# Mutating a minibinder against a putative kinase from Microlunatus

The target is a putative kinase from Microlunatus, possibly a single domain of it.

Target sequence: MKQYPVRRATAPTLHLLASPDGSGTSDLARELERSHPAVRFTLDEWMQQLYRLPDDDPGYREFADRCTALIWDTAGQVLGAGTDAVLDWNLWSRSERTAWRDRARIAGFRAVVHLLPGRAGRSDPRFEEPCADEELEIRIVSPERKLPSSLD

Starting binder sequence: GVEEFVEKMFEKGFEPEEYEDEINEIVKDLSEEELEEYLREFQSAFKKQIEKRGLSPEEKAEALKNEQKILLFLLKKYREAAAKR

This is the structural model for those sequences.
């Protein structure tokens, strides 16, 4: 019996979020969790469980880096089992988005950045707009558009 | 050790509160570096149990969701213990 290559309907996908003002990310992450389905990983939840740090603590970034590394250890296993994963925090910078794309690519998975709309004409100065030279698969999200049904 | 602890969870369930006393004892004197090492060992042991048991894809995904719940509970207890120091 000859076996033909079978293209998978959907490759395991790491879902990433980018919002110009940070709004809407948690709601979208929950929606993606339900609709794909996907396992959702929320950085704020991990940070709150591990540390209580003032906003100006000089070690905050180092602790966040540790948390995202621990999250990846489990998220990578989820993807390896054939289930999507959602990283539930805002990726403000191009370097962060490309680093997560590279991490997914090295592990053999796809990465999709969901670009949310900012509130009417507002953008946080921290936010670096995604562009084509980042080589990311980007999906633009409308606040009024429903996610695709189970047929996706 | 950690492997026996994880095996017990696969046998008795993944309700974090059932393991509260054990988790408190595990985390009470760990440094941050030791905690990170323990979490990685936990994740490795969890993966071994998933592989050993021949789980379906749906069962693997559910087990990994439960792993996250246990890891978050363990981190919560570590934070509480660290705050008392």
């Amino acid at each position: 019996m000859k076996q033909y290559p079978v293209r998978r309907a959907t490759a395991p996908t790491l879902h990433l979020l980018a919002s110009p003002d940070g709004s809407g990310t948690s709601d979208l992450a929950r929606e993606l969790e339900r609709s794909h389905p996907a396992v959702r990983f929320t950085l704020d939840e991990w940070m709150q469980q591990l540390y209580r740090l003032p906003d100006d603590d000089p070690g905050y970034r180092e602790f966040a880096d540790r948390c995202t590394a621990l999250i990846w250890d489990t998220a990578g296993q989820v993807l390896g089992a054939g289930t999507d994963a959602v990283l539930d925090w805002n990726l403000w910078s191009r370097s962060e988005r490309t680093a997560w794309r590279d991490r997914a690519r090295i592990a053999g998975f796809r990465a999709v950045v969901h670009l949310l709309p900012g509130r009417a004409g507002r953008s946080d100065p921290r936010f670096e707009e995604p562009c084509a030279d980042e080589e990311l698969e980007i999906r633009i999200v409308s606040p009024e558009r429903k996610l695709p049904s189970s047929l996706d | 050790g950690v492997e026996e602890f994880v095996e017990k969870m696969f046998e008795k369930g993944f309700e974090p509160e059932e393991y509260e006393d054990e988790i408190n004892e595990i985390v009470k004197d760990l440094s941050e570096e030791e905690l990170e090492e323990y979490l990685r060992e936990f994740q490795s042991a969890f993966k071994k149990q998933i592989e050993k048991r021949g789980l379906s894809p749906e069962e693997k995904a559910e087990a990994l969701k439960n792993e996250q719940k246990i890891l978050l509970f363990l981190l919560k207890k570590y934070r509480e213990a660290a705050a008392k120091r």

Every structure, gain and loss described here is a computational estimate rather than a measurement.

1. The first trial changes leucine 35 to phenylalanine in the binder's third helix, and predicted affinity goes down. Neither the starting design nor this bulkier variant can be placed reliably on the target, so no contact explains the loss. The starting design remains the incumbent, the best so far.

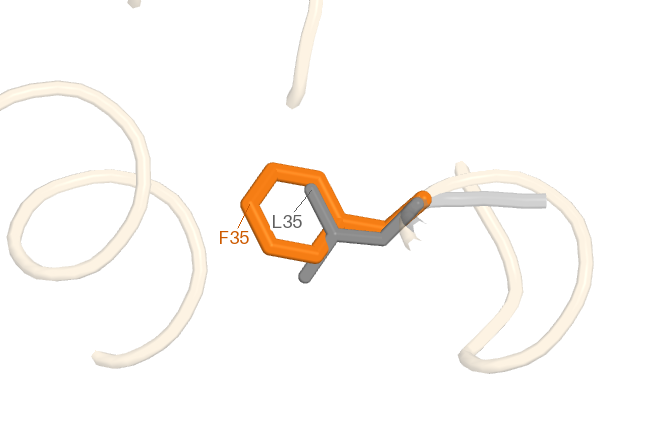
Leucine 35 (gray) to phenylalanine (orange), with the old binder overlaid on the new pose and no target residue (otherwise blue) close enough to draw. Dashes in these pictures mark polar contacts in a single prediction; a bond that most other predictions lack is treated as absent in the text.

2. With the mutation of leucine 72 to histidine in the fourth helix, the binder is predicted to underperform the incumbent. A hydrophobic side chain becomes a more polar ring, but the binding mode stays uncertain and the cause is unclear.

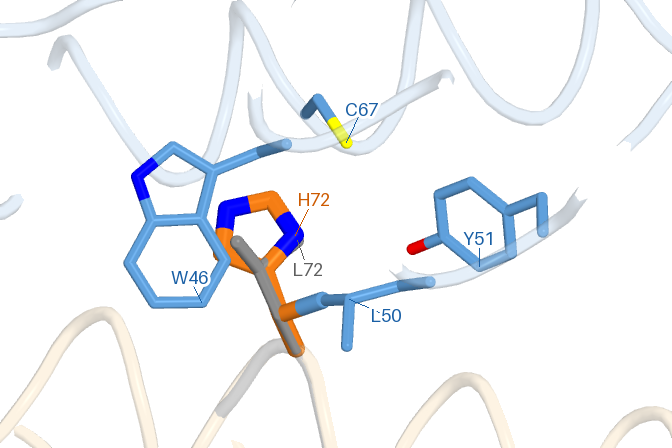
Leucine 72 to histidine, with the old binder overlaid on the new pose beside target Trp46, Leu50, Tyr51 and Cys67.

3. The predicted effect of changing leucine 72 to phenylalanine is weaker binding. This ring keeps the position hydrophobic, yet it yields no dependable pose either, and Leu72 stays.

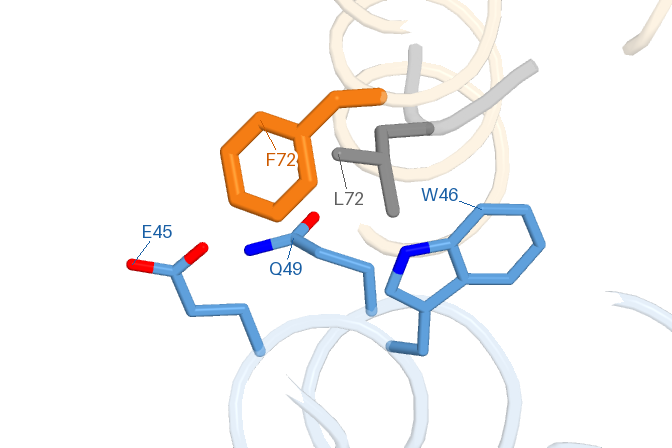
Leucine 72 to phenylalanine, with target Glu45, Trp46 and Gln49.

4. In the glutamine 68 to isoleucine variant, modelled recognition of the target is poorer than in the incumbent. The fourth helix gives up an amide that can form hydrogen bonds, although neither design is placed well enough to identify a partner.

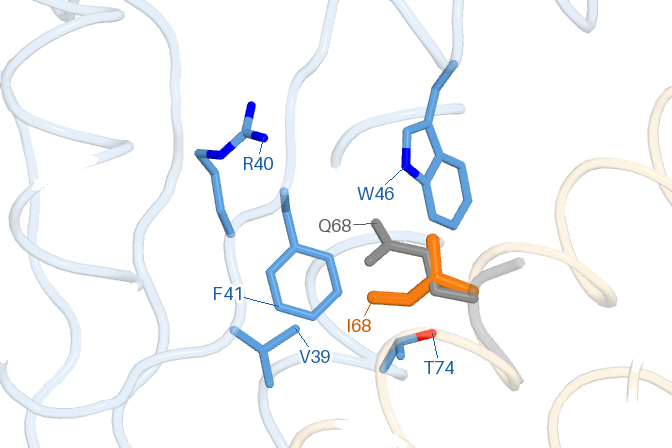
Glutamine 68 to isoleucine, with target Val39, Arg40, Phe41, Trp46 and Thr74.

5. Changing glutamate 67 to aspartate and tyrosine 78 to histidine lowers predicted affinity. These fourth-helix mutations shorten an acid and shrink an aromatic ring. Their effects cannot be separated, and there are no trustworthy contacts to compare.

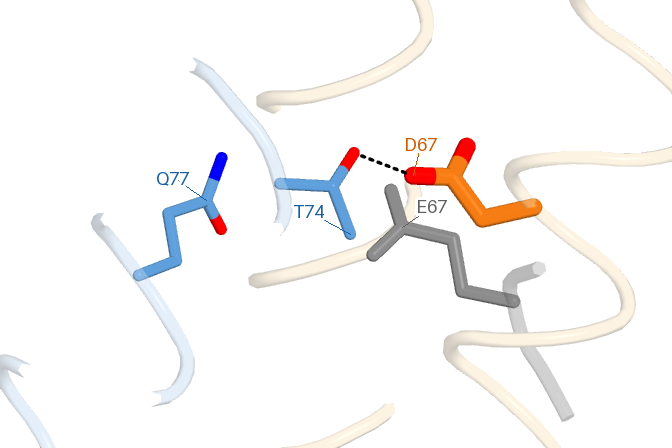
Glutamate 67 to aspartate, with target Thr74 and Gln77.

6. With arginine 79 changed to histidine, the binder is expected to fall short of the incumbent. A long, positive side chain late in the fourth helix becomes a shorter, mostly neutral one, and the interface remains unresolved.

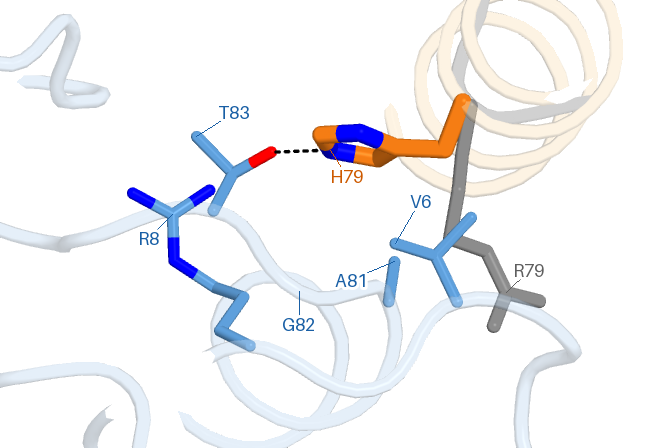
Arginine 79 to histidine, with the old binder overlaid on the new pose beside target Val6, Arg8, Ala81, Gly82 and Thr83.

7. The expected effect of pairing lysine 47 to phenylalanine with leucine 72 to glutamine is that binding weakens. The third helix gains a hydrophobic group while the fourth loses one. No credible pose emerges, and neither mutation can be blamed alone.

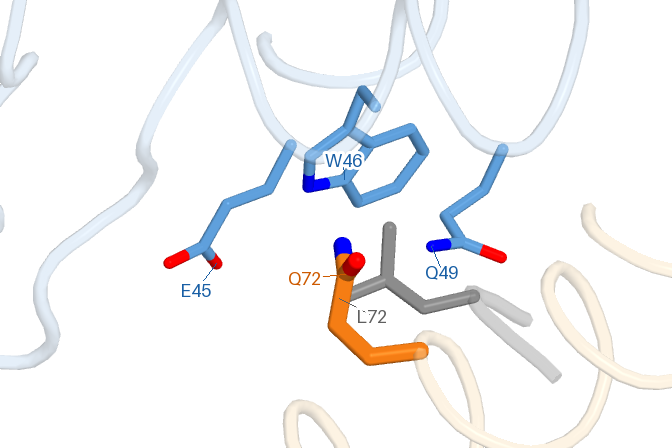
Leucine 72 to glutamine, with target Glu45, Trp46 and Gln49.

8. In the variant combining glutamine 43 to lysine and leucine 72 to tyrosine, computed recognition is poorer than in the incumbent. Adding a positive charge to the third helix and a phenol ring to the fourth still leaves the binder without a defined site.

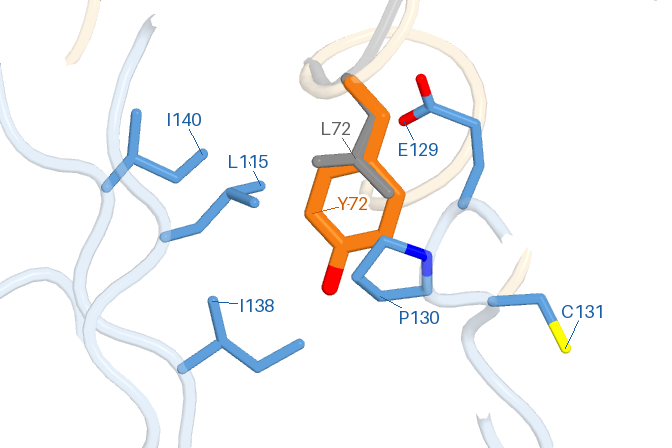
Leucine 72 to tyrosine, with the old binder overlaid on the new pose beside target Leu115, Glu129, Pro130, Cys131, Ile138 and Ile140.

9. Predicted affinity for the lysine 60 to arginine variant goes up sharply. The binder now adopts a well-defined pose, in which Arg60 on the fourth helix forms a hydrogen bond to target Thr83, despite the like charge of target Arg7 nearby. Lysine is also positive, so the gain plausibly comes from arginine's longer reach and its flat guanidinium group, which donates hydrogen bonds in several directions. This variant becomes the incumbent.

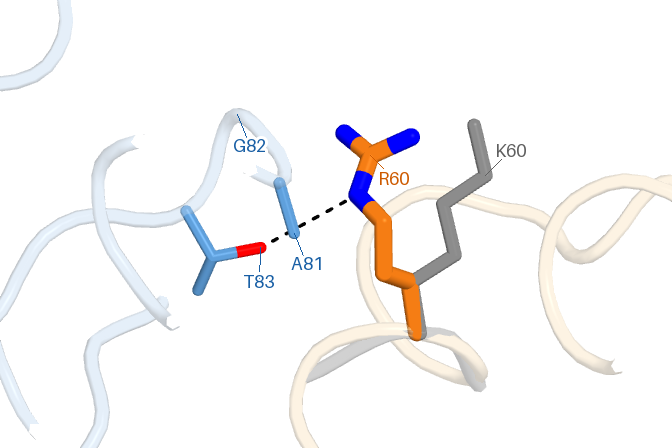
Lysine 60 to arginine, with the old binder overlaid on the new pose beside target Ala81, Gly82 and Thr83.

10. With arginine 60 changed to glutamate, the binder is predicted to underperform the incumbent by a wide margin. The defined pose disappears, along with the hydrogen bond to target Thr83. An acid might seem a better neighbor for target Arg7, but the result suggests that reaching the Thr83 loop with hydrogen-bond donors matters more.

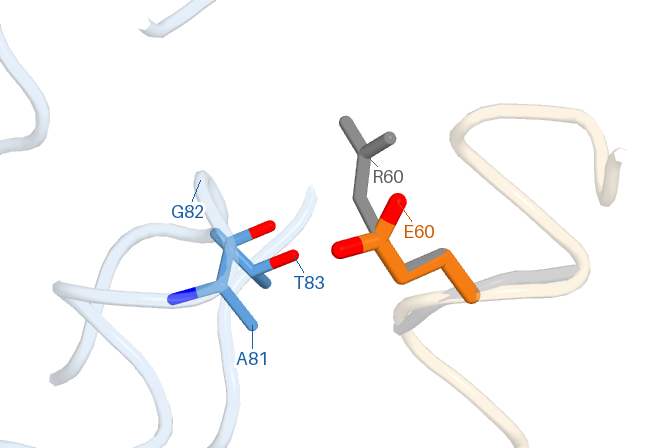
Arginine 60 to glutamate, with the variant overlaid on the earlier pose beside target Ala81, Gly82 and Thr83.

11. The computed effect of lysine 65 to serine together with lysine 76 to glutamate is much weaker binding. In the incumbent's fourth helix, Lys65 rests against target Glu33 and Val39 and forms a salt bridge with Glu33, while Lys76 lies near the similarly charged target Arg52. The variant has no reliable pose. Serine is too small to replace that packing and has no charge, which may explain the loss, though the trial does not isolate it.

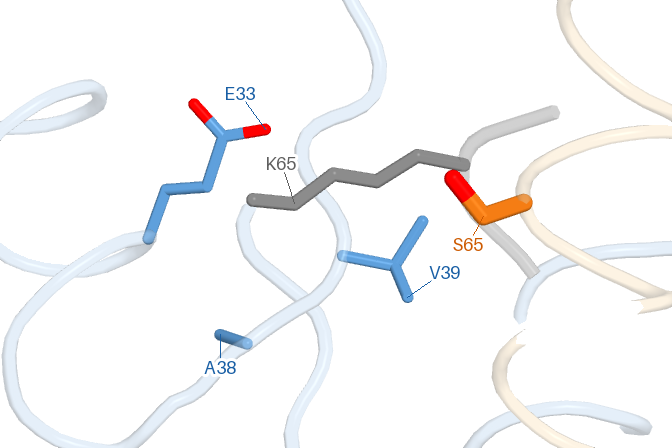
Lysine 65 to serine, with target Glu33, Ala38 and Val39.

12. In the variant carrying arginine 60 to tyrosine and lysine 76 to leucine, modelled recognition is far poorer than in the incumbent. Leucine removes a positive charge near target Arg52, yet the binder's placement becomes uncertain. Tyrosine may be unable to reproduce arginine's bonding at target Thr83, which would fit the results with lysine and glutamate, but either mutation could contribute.

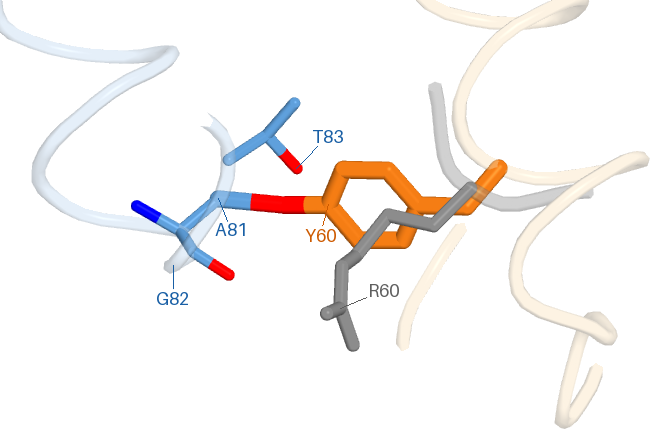
Arginine 60 to tyrosine, with target Ala81, Gly82 and Thr83.

13. Predicted affinity for the glutamate 36 to leucine variant goes up. Glu36 on the third helix has no lasting contact with the target, whereas Leu36 just grazes target Leu70. A nonpolar neighbor probably suits that leucine better than an acid does. The contact is light, however, and binder Leu64 stops packing against target Ala81, so the explanation is partial. Leu36 joins Arg60 in the incumbent.

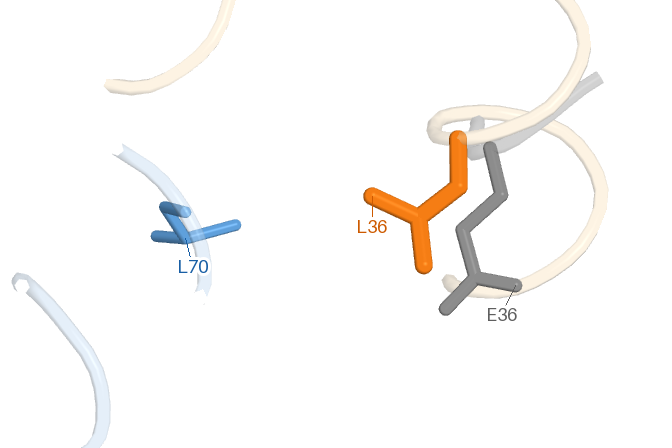
Glutamate 36 to leucine, with target Leu70.

14. With glutamate 32 to glycine and alanine 61 to asparagine in place, the binder is expected to trail the incumbent badly. Beforehand, Glu32 on the third helix only brushes target Arg66, and Ala61 on the fourth sits against target Pro37. Afterward, no dependable pose remains. Glycine may loosen its helix, asparagine may crowd the proline, or both.

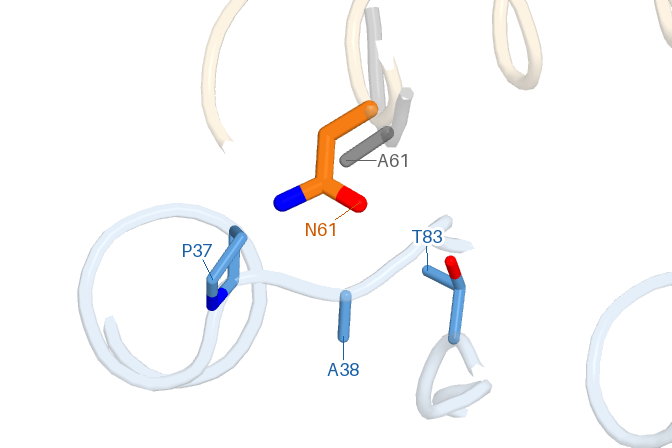
Alanine 61 to asparagine, with the variant overlaid on the earlier pose beside target Pro37, Ala38 and Thr83.

15. The predicted effect of glutamine 43 to leucine together with lysine 76 to glutamate is stronger binding. Gln43 packs only against target Gln77, while Leu43 lies across target Asp73, Thr74 and Gln77 and has a backbone hydrogen bond with Gln77. Glu76 lightly touches target Gln49 and removes the like-charge pairing with target Arg52. Elsewhere, binder Leu36, Lys47 and Arg60 gain packing against target Leu70, Gly80 and Gly82, respectively. A closer fit and reduced repulsion may both help, so neither mutation gets sole credit. Since Glu76 is tolerated here, Ser65 looks the likelier culprit in trial 11. Both new mutations are carried forward.

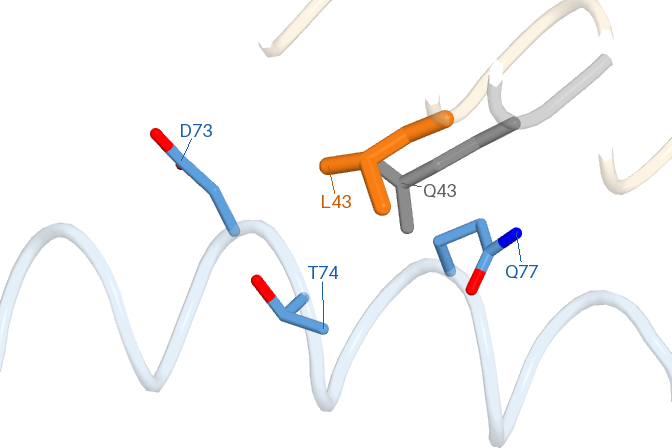
Glutamine 43 to leucine, with target Asp73, Thr74 and Gln77.

16. In the leucine 72 to proline variant, computed recognition is far poorer than in the incumbent. Leu72 nestles against target Glu45, Trp46 and Gln49, whereas the proline variant cannot be placed with confidence. Proline lacks the backbone amide hydrogen that a helix relies on, so it probably distorts the fourth helix as well as giving up that packing.

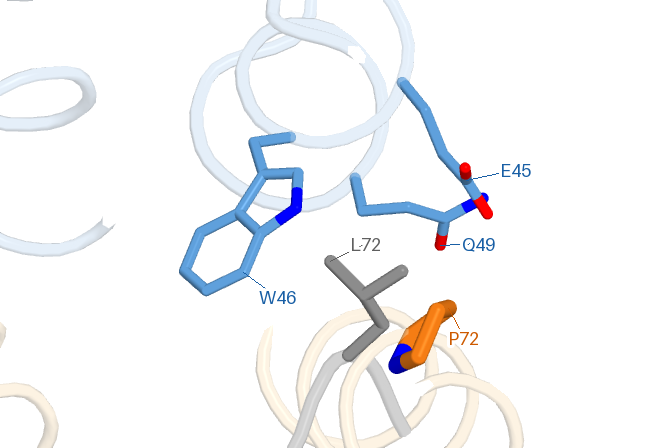
Leucine 72 to proline, with target Glu45, Trp46 and Gln49.

The best design comes from trial 15 and is predicted to bind far better than the start. It carries glutamate 36 to leucine, glutamine 43 to leucine, lysine 60 to arginine and lysine 76 to glutamate.

Final binder sequence: GVEEFVEKMFEKGFEPEEYEDEINEIVKDLSEEELLEYLREFLSAFKKQIEKRGLSPEERAEALKNEQKILLFLLEKYREAAAKR

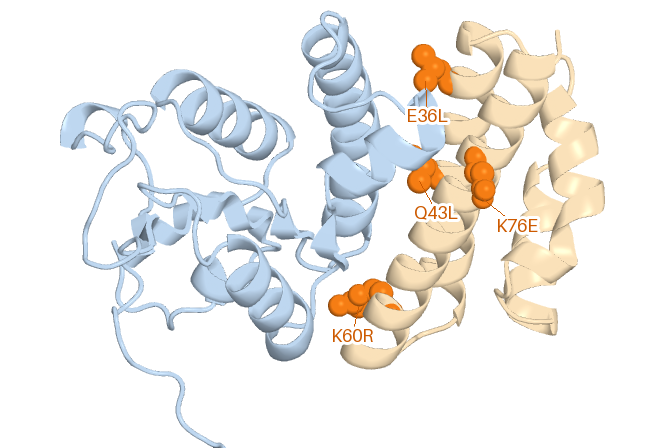
The final complex, with the target pale blue, the binder pale orange and the side chains that differ from the start as orange spheres.

For this target, the predictions most clearly favor arginine at binder position 60, where it forms hydrogen bonds to target Thr83 and the backbone of Ala81 and Gly82. On the third helix, they favor leucines at 36 and 43, facing the target helix from Leu70 to Gln77, with binder Lys47 packing against target Gln77, Gly80 and Ala81. The support for Leu43 comes only in combination with Glu76, which replaces a positive charge near target Arg52.

The fourth helix carries the rest of the modelled interface. Its small Ala61 meets target Pro37, and its long Lys65 lies against target Glu33 and Val39. Polar Glu67 forms a hydrogen bond to target Gln77, as Gln68 does to target Trp46 and the Arg40 backbone. Hydrophobic Leu64 covers target Val78 and Thr83, Leu72 and Leu75 press against target Trp46, and Arg79 reaches the target stretch from Gln49 to Arg52. Several of these roles rest on contacts alone or on paired mutations. The predictions favor keeping these side chains, and avoiding lysine or glutamate at 60, proline at 72 and, more tentatively, a short neutral residue at 65, a larger one at 61 or glycine at 32.